The target is an RNA polymerase sigma factor from Mycoplasmatota, or possibly one domain of it; sigma factors direct bacterial RNA polymerase to promoters. The site is a mostly helical surface where aromatic and aliphatic side chains lie among charged ones.

Target sequence: MILDKHQIEQLKNRNEALFETIYEETKRGVYSMIFSIVKDHAQSEDLMQDVYMRMLIKIDQYKVGTNFKNWLLQIAKNQAIDAYRRDKKFQHMDDETIHHMESSRDENPEEEDQFNRMLSVLDDLEKTIVILKVVDDMSHKDIAKIVNKPLGTVLWLYQRALNKLKAYQGDVS

The binder is a nanobody, starting from this sequence: EVQLVESGGGLVQTGDSLRLSCAASGSISFLANYAWFRQAPGKQRELVARVRFSGSTDYADFAKVRFTISRDTAKQTVYLQMSSLRPEDTAVYYCAVSQDRKEYWGQGTQVTVSS

Folding the sequences together gives this model.
């Protein structure tokens, strides 16, 4: 996904149709990046607001002609890391006072359920790499920058993830 | 300046339904999250329901089956449809809006459910 100068101006003016298009095309990768770091559904949903608010605030820093999804995912990573660090400072809080809410997402549950079940055999980093490669059509080089791993490590994890998915599909009949 | 005005509260009987409304004025982002909270006498304020800009919703356990949150972004209004009301639902109900790490609160509307 690449934005031109006209689209950047539309986002500055809070054009809702363009925002919705961007949101629908990026939400899975953004959520996966956040969740791989904070590992909490409710916190990840709250961080989605922070990420897209920050996107609109920082849109002038996006370089025209570059990969917009990569730029947005860096924002998502930074927001999730900041939240994770805050949570480490509060590790001694009583967890019982926090867990009285039910969260939901409005997505196509049939396809999402099948996709999520297939991905469940992967660890969090493998899952993020697969989503960024398959759903967001990112290069392994760009994925390596986003997840802060050497390219060789990303390639190896991607191949390991594919092997796990292939074994899972072989077991399902 | 963001201002929130709740309406639709009142005195009802057990088993009745009510629809609360909250109209927001001022600059509200389309990324805003809306929520309803309630506070019974002598108790802490508690979340009833939240609807996020994404359409994602949260419900307290007591509200999950009986209450429905919805919004009209064009009118900057959030609704709480309450059904099968019980005496323990008696409280002041507050509308809240969250955007840009700030929270805005209404003055509340009283809901009283008689036996």

Residues are numbered sequentially along each chain, not by an antibody scheme, and mutations always belong to the binder. All structures and binding outcomes here are computed, not measured.

## Round 1

Ser29→Thr + Leu31→Ala + Ser54→Arg + Gln99→Arg has a strongly unfavorable predicted effect on binding, leaving no reliable pose. In the starting design, Leu31 of CDR1 rests against target Phe19, Tyr52 and Met53, while the other three positions only graze the surface. Shortening that leucine probably removes important hydrophobic packing, though the two new arginines may also interfere.

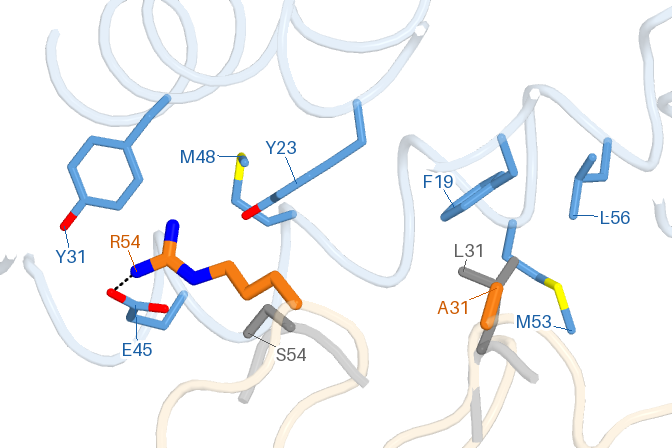
Leu31→Ala and Ser54→Arg near target Phe19, Tyr23, Glu45 and Met53, with old side chains gray, new ones orange and target residues blue. Each close-up shows one of several predicted models, with close polar atoms joined by dashes; a bond that most other predictions lack is treated as absent in the text.

## Round 2

If Ala32→Pro + Gly55→Asn is made, the binder is predicted to bind worse. Position 32 brushes target Gln49 either way, and position 55 has no stable partner. Yet the pose moves, and binder Asp100 leaves target Met53. Adding proline and removing glycine both restrict the backbone, which may disturb the loops.

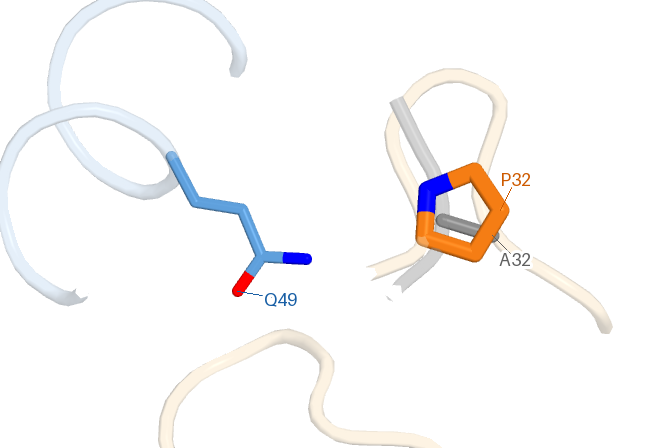
Ala32→Pro beside target Gln49.

## Round 3

Phe30→Lys + Ala32→Gly + Ser54→Thr + Thr57→Ile gives a predicted looser binder than the current lead, still the starting design. Phe30 covers target Arg14, Glu16, Phe19 and Leu56; lysine keeps only Glu16. In the shifted pose, Thr54 gains packing and a hydrogen bond to target Glu45, but the lost aromatic coverage may outweigh these.

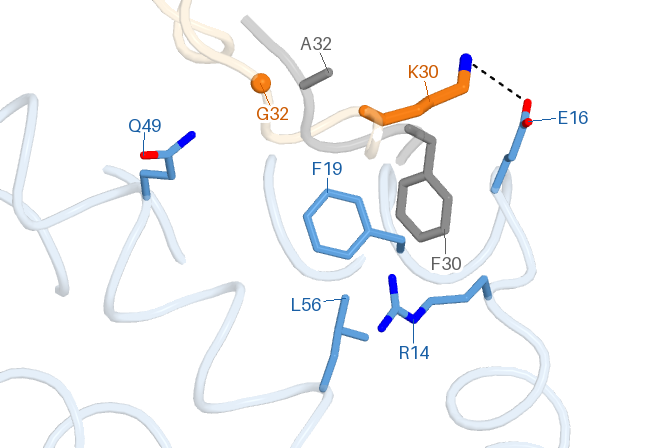
Phe30→Lys and Ala32→Gly with target Arg14, Glu16, Phe19, Gln49 and Leu56.

## Round 4

For Phe53→Met + Gly55→Glu, the computed effect is highly unfavorable, and no dependable pose emerges. Phe53 of CDR2 lies against target Phe19, Tyr23, Met48 and Gln49. Flexible methionine may replace that flat ring poorly, and the glutamate adds negative charge near an already acidic surface.

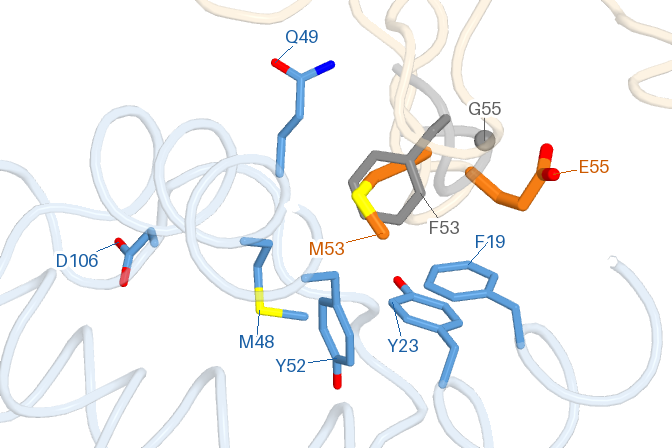
Phe53→Met and Gly55→Glu with target Phe19, Tyr23, Met48 and Gln49.

## Round 5

With Phe30→Ser + Thr57→Tyr, the binder is expected to bind much worse, and its placement becomes uncertain. Serine is too small to cover the patch around target Phe19 and Leu56. Tyrosine might also disrupt the backbone hydrogen bond that Thr57 makes with target Ser104.

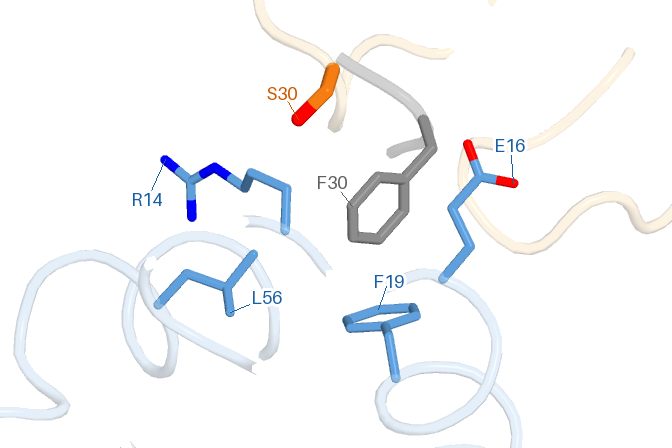
Phe30→Ser with target Arg14, Glu16, Phe19 and Leu56.

## Round 6

Phe30→Arg + Thr57→Ile + Ser98→Phe + Asp100→Gly yields a looser modelled binder than the current lead. Arg30 retains only target Phe19 from the old ring's partners, and Ile57 loses the bond to target Ser104. In CDR3, Gly100 trades packing on target Met53 for a backbone hydrogen bond to Gln49. Uncovering the hydrophobic patch is again a plausible cost.

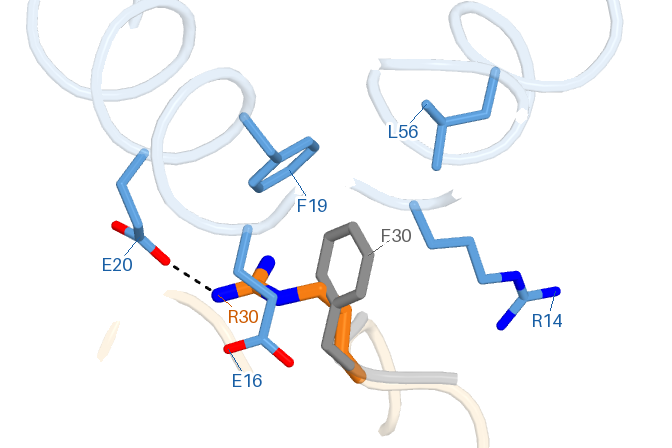
Phe30→Arg with target Arg14, Glu16, Phe19, Glu20 and Leu56.

## Round 7

The predicted effect of Ser29→Phe + Ser54→Thr + Ser56→Asp + Gln99→Met is favorable, and this design becomes the current lead. Where the serine scarcely made contact, Phe29 packs against target Arg14 and Leu56. Thr54 offers both a methyl group and a hydroxyl, packing on target Tyr23 and Met48 and hydrogen-bonding to Glu45. Asp56 swaps a hydrogen bond to target Ser104 for one to His41, though it sits near the like-charged Glu45. Met99 remains peripheral. The added packing probably helps, but no mutation is tested alone.

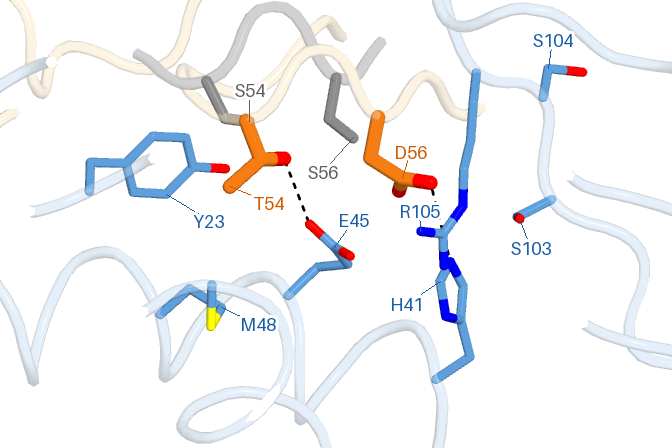
Ser56→Asp and Ser54→Thr with target Tyr23, His41, Glu45 and Met48.

## Round 8

If Phe29→Leu + Leu31→Tyr + Phe53→Trp + Gly55→Ala is introduced, predicted binding is far worse, with no convincing pose. Binder Leu31 and Phe53 already fit against the target's nonpolar cluster, so larger rings at both positions may crowd it. Phe29's contacts with target Arg14 and Leu56 are also put at risk.

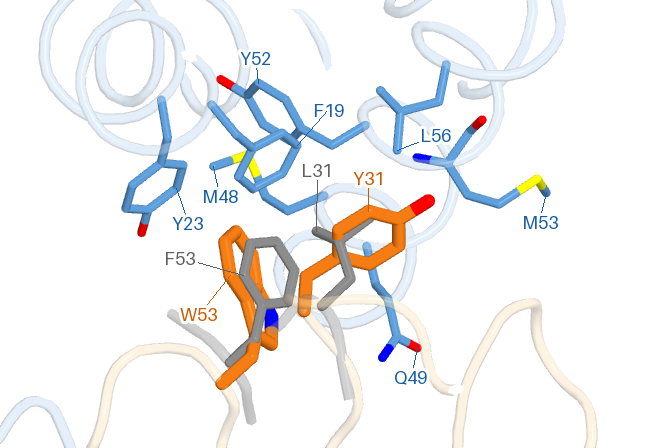
Leu31→Tyr and Phe53→Trp with target Phe19, Tyr23, Met48, Tyr52 and Met53.

## Round 9

Phe30→Met + Arg52→Pro + Asp56→Glu + Ser98→Ala makes a far looser predicted binder than the current lead. Met30 still reaches target Phe19, but CDR2 loses its polar attachments as the pose shifts. Proline cannot replace Arg52's salt bridge to target Asp46, Glu56 finds no lasting partner, and Thr54 loses its hydrogen bond to target Glu45. These losses likely dominate.

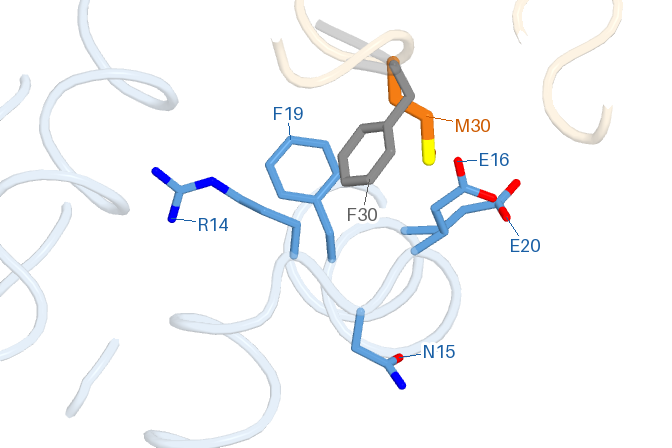
Phe30→Met with target Glu16, Phe19 and Glu20.

## Round 10

Phe30→Arg + Phe53→Leu + Gly55→Leu + Asp100→Asn is unfavorable for computed binding. Arg30 forms a salt bridge with target Glu20, Leu53 keeps the ring's partners, and Asn100 stays on target Met53. Thr54 exchanges packing on target Tyr23 for Glu45. These contacts do not explain the decline, although leucine may fill position 53 less well or strain the loop at 55.

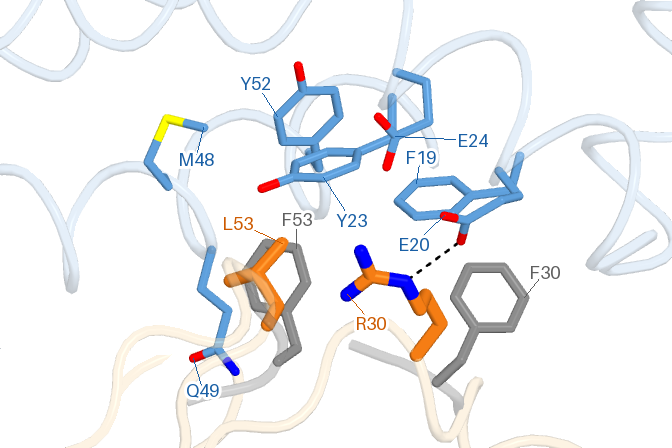
Phe30→Arg and Phe53→Leu with target Phe19, Glu20, Tyr23, Met48 and Gln49.

## Round 11

With Ser27→Asp + Phe30→Arg, the binder is predicted to bind better, and both mutations are carried forward. In the outgoing lead, Phe30 packs only on target Phe19, while binder Phe29 covers target Arg14 and Leu56. Arginine keeps the Phe19 contact and adds a salt bridge to target Glu20, so it gives up less than in round 6. Position 27 has no persistent contact before or after, making the bridge the likelier source of the gain.

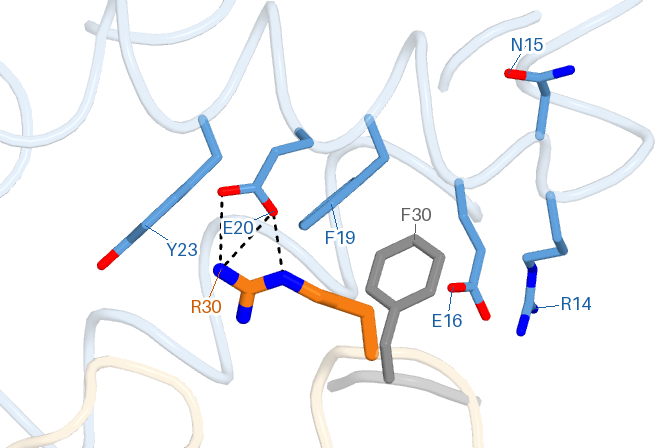
Phe30→Arg with target Phe19 and Glu20.

## Round 12

Asn33→Asp + Arg52→Ser + Asp56→Leu + Met99→Ile produces a much looser modelled binder than the current lead. Ser52 loses the salt bridge to target Asp46, while Asp33 places a negative charge beside that same residue. Attraction thus appears to give way to repulsion. Leu56 of the binder also forfeits the hydrogen bond to target His41, and Ile99's extra packing on target Gln49 does not compensate.

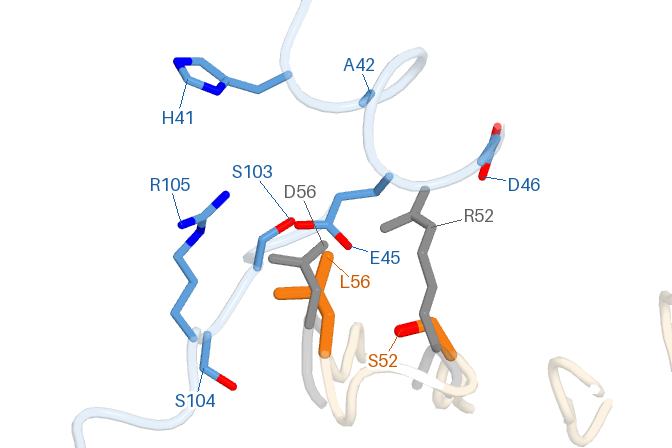
Asp56→Leu and Arg52→Ser with target His41, Glu45 and Asp46.

## Round 13

Ile28→Phe + Phe29→Leu has a favorable predicted effect and supplies the new lead. Phe29, by now lying against target Arg14, Glu16, Phe19 and Leu56, hands all four contacts to Phe28, while Leu29 disengages. Binder Met99 loses its packing on target Met53. Contacts alone do not account for the gain; the ring may simply reach the patch more comfortably from position 28.

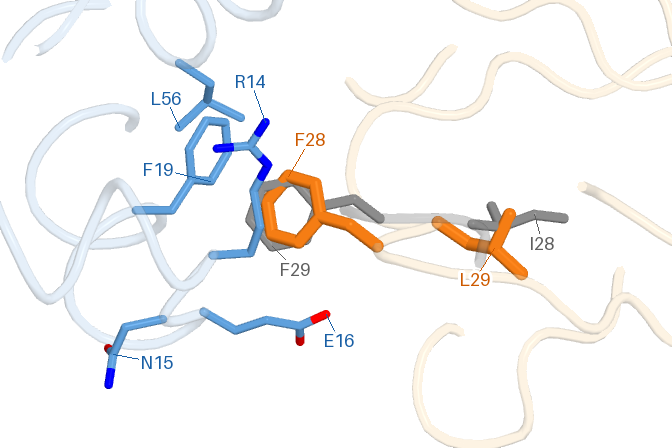
Ile28→Phe and Phe29→Leu with target Arg14, Glu16, Phe19 and Leu56.

## Round 14

If Phe28→Gln + Ser98→His is made, the binder is expected to bind worse. Glutamine keeps only target Arg14 from the ring's partners. Position 98 still hydrogen-bonds to target Gln49 through its backbone, as it does with phenylalanine or alanine, so the lost aromatic packing is the more probable cause.

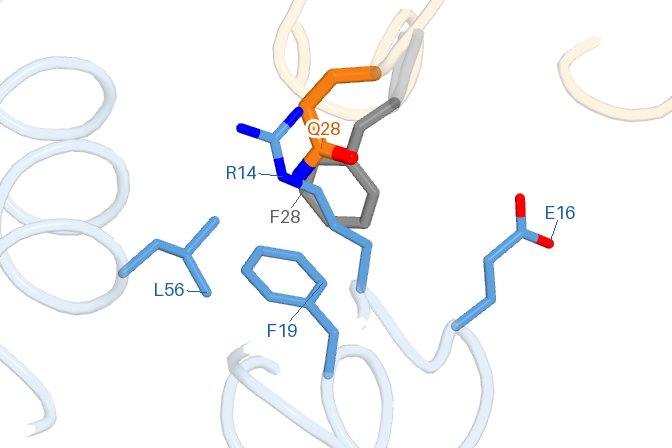
Phe28→Gln with target Arg14, Glu16, Phe19 and Leu56.

## Round 15

Arg30→Phe + Met99→Gln, which restores two starting residues, gives a looser predicted binder than the current lead. The salt bridge to target Glu20 disappears and the pose moves. Phe30 takes up target Glu16, Phe19 and Leu56, while Phe28 loses the first two, suggesting that the rings compete for one patch. Gln99 packs on target Met53, but binder Phe53 leaves target Tyr52.

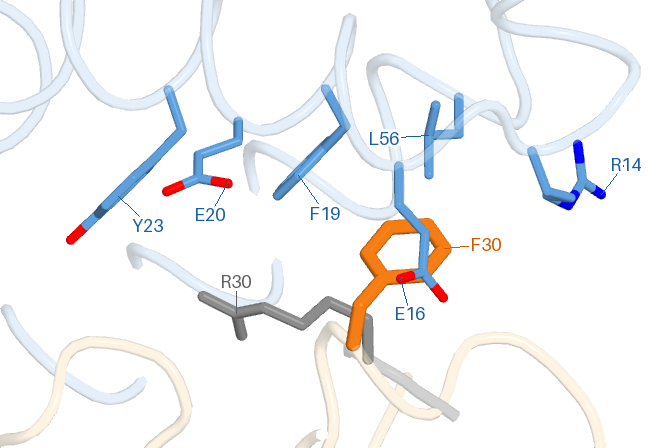
Arg30→Phe with target Glu16, Phe19, Glu20 and Leu56.

## Round 16

The computed effect of Asp56→Ala + Tyr59→Phe is roughly neutral, and the current lead is retained. Alanine gives up the hydrogen bond to target His41 but removes a negative charge beside Glu45, and these changes may cancel. Position 59 goes from no regular contact to skimming target Met101 and Glu102.

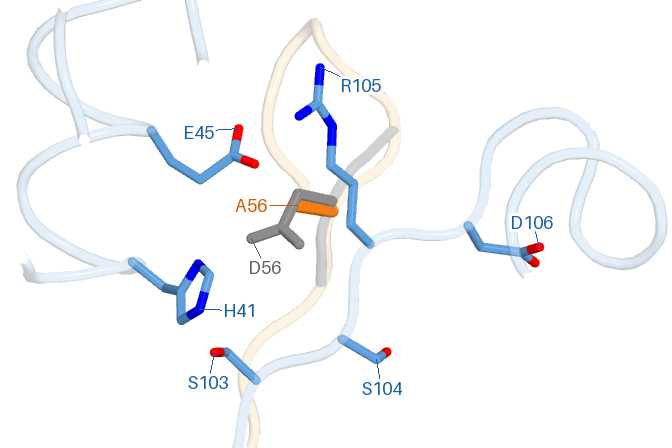
Asp56→Ala with target His41 and Glu45.

## Round 17

With Arg30→Trp + Leu31→Met + Phe53→Trp + Asp56→Lys, predicted binding is much worse. Each new hydrophobic side chain touches more target residues than its predecessor, but the pose shifts. The bonds to target Glu20 and His41 vanish, Phe28 loses target Glu16 and Phe19, and binder Asp100 approaches the like-charged target Asp50. Extra bulk seems to displace well-fitted contacts.

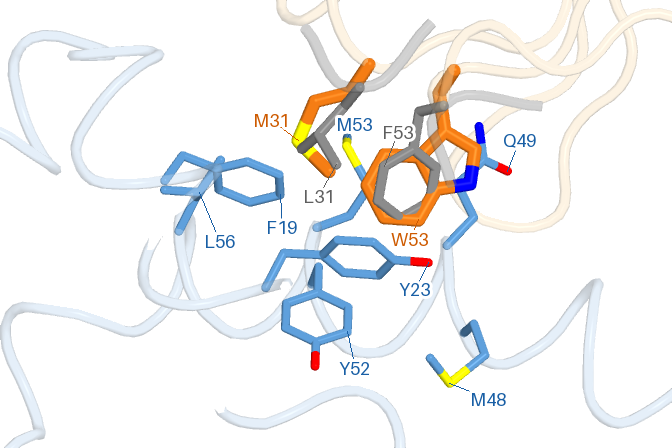
Leu31→Met and Phe53→Trp with target Phe19, Tyr23, Met48, Tyr52 and Met53.

## Round 18

Phe53→Asn + Thr54→Ser gives a far looser modelled binder than the current lead, without a trustworthy pose. Small, polar asparagine is poorly suited to replace a ring lying against target Tyr23, Met48, Gln49 and Tyr52. Serine also lacks the methyl group that may help Thr54 pack on Met48. The starting design docks with Ser54, so losing Phe53 is probably the greater cost.

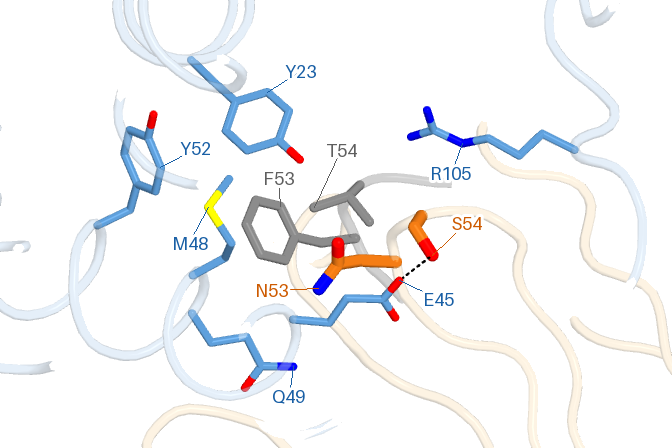
Phe53→Asn and Thr54→Ser with target Tyr23, Glu45, Met48 and Tyr52.

## What the target wants

The best design overall comes from round 13 and is predicted to bind far better than the start, with a confidently modelled interface. It carries Ser27→Asp + Ile28→Phe + Ser29→Leu + Phe30→Arg + Ser54→Thr + Ser56→Asp + Gln99→Met.

Final sequence: EVQLVESGGGLVQTGDSLRLSCAASGDFLRLANYAWFRQAPGKQRELVARVRFTGDTDYADFAKVRFTISRDTAKQTVYLQMSSLRPEDTAVYYCAVSMDRKEYWGQGTQVTVSS

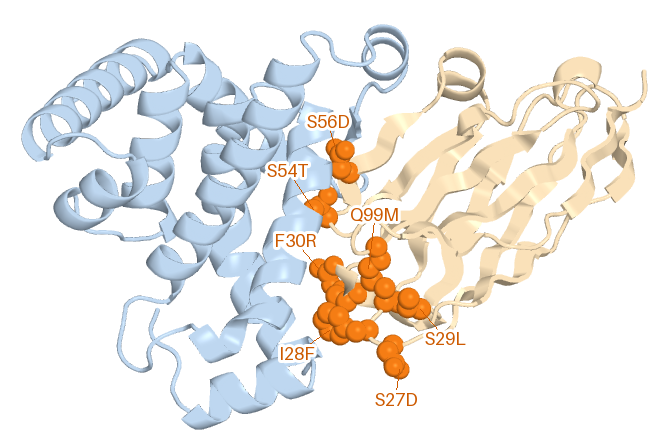
The final complex, with the target pale blue, the binder pale orange and side chains that differ from the start as orange spheres.

The predictions favor three well-fitted hydrophobic side chains on the binder: Phe28 over target Arg14, Glu16, Phe19 and Leu56; Leu31 against target Phe19, Tyr52 and Met53; and Phe53 against target Tyr23, Met48, Gln49 and Tyr52. Every design that replaces Leu31 or Phe53 fares worse, though always alongside other mutations.

Around this core, they favor positive charges facing the target's acids. Arg52 pairs with target Asp46, Arg101 with target Asp50, and Arg30 with target Glu20, provided a neighboring ring covers the hydrophobic patch. Thr54 suits the boundary between target Met48 and Glu45, and the backbones of binder residues 31 and 98 hold target Gln49. Asp56 appears dispensable.

The predictions argue against leaving the CDR1 patch without a ring, crowding it with a second ring at position 30, enlarging the core residues, removing Arg52, or placing negative charge beside target Asp46. Replacing Gly55 also calls for caution, since every design that does so has weaker predicted binding.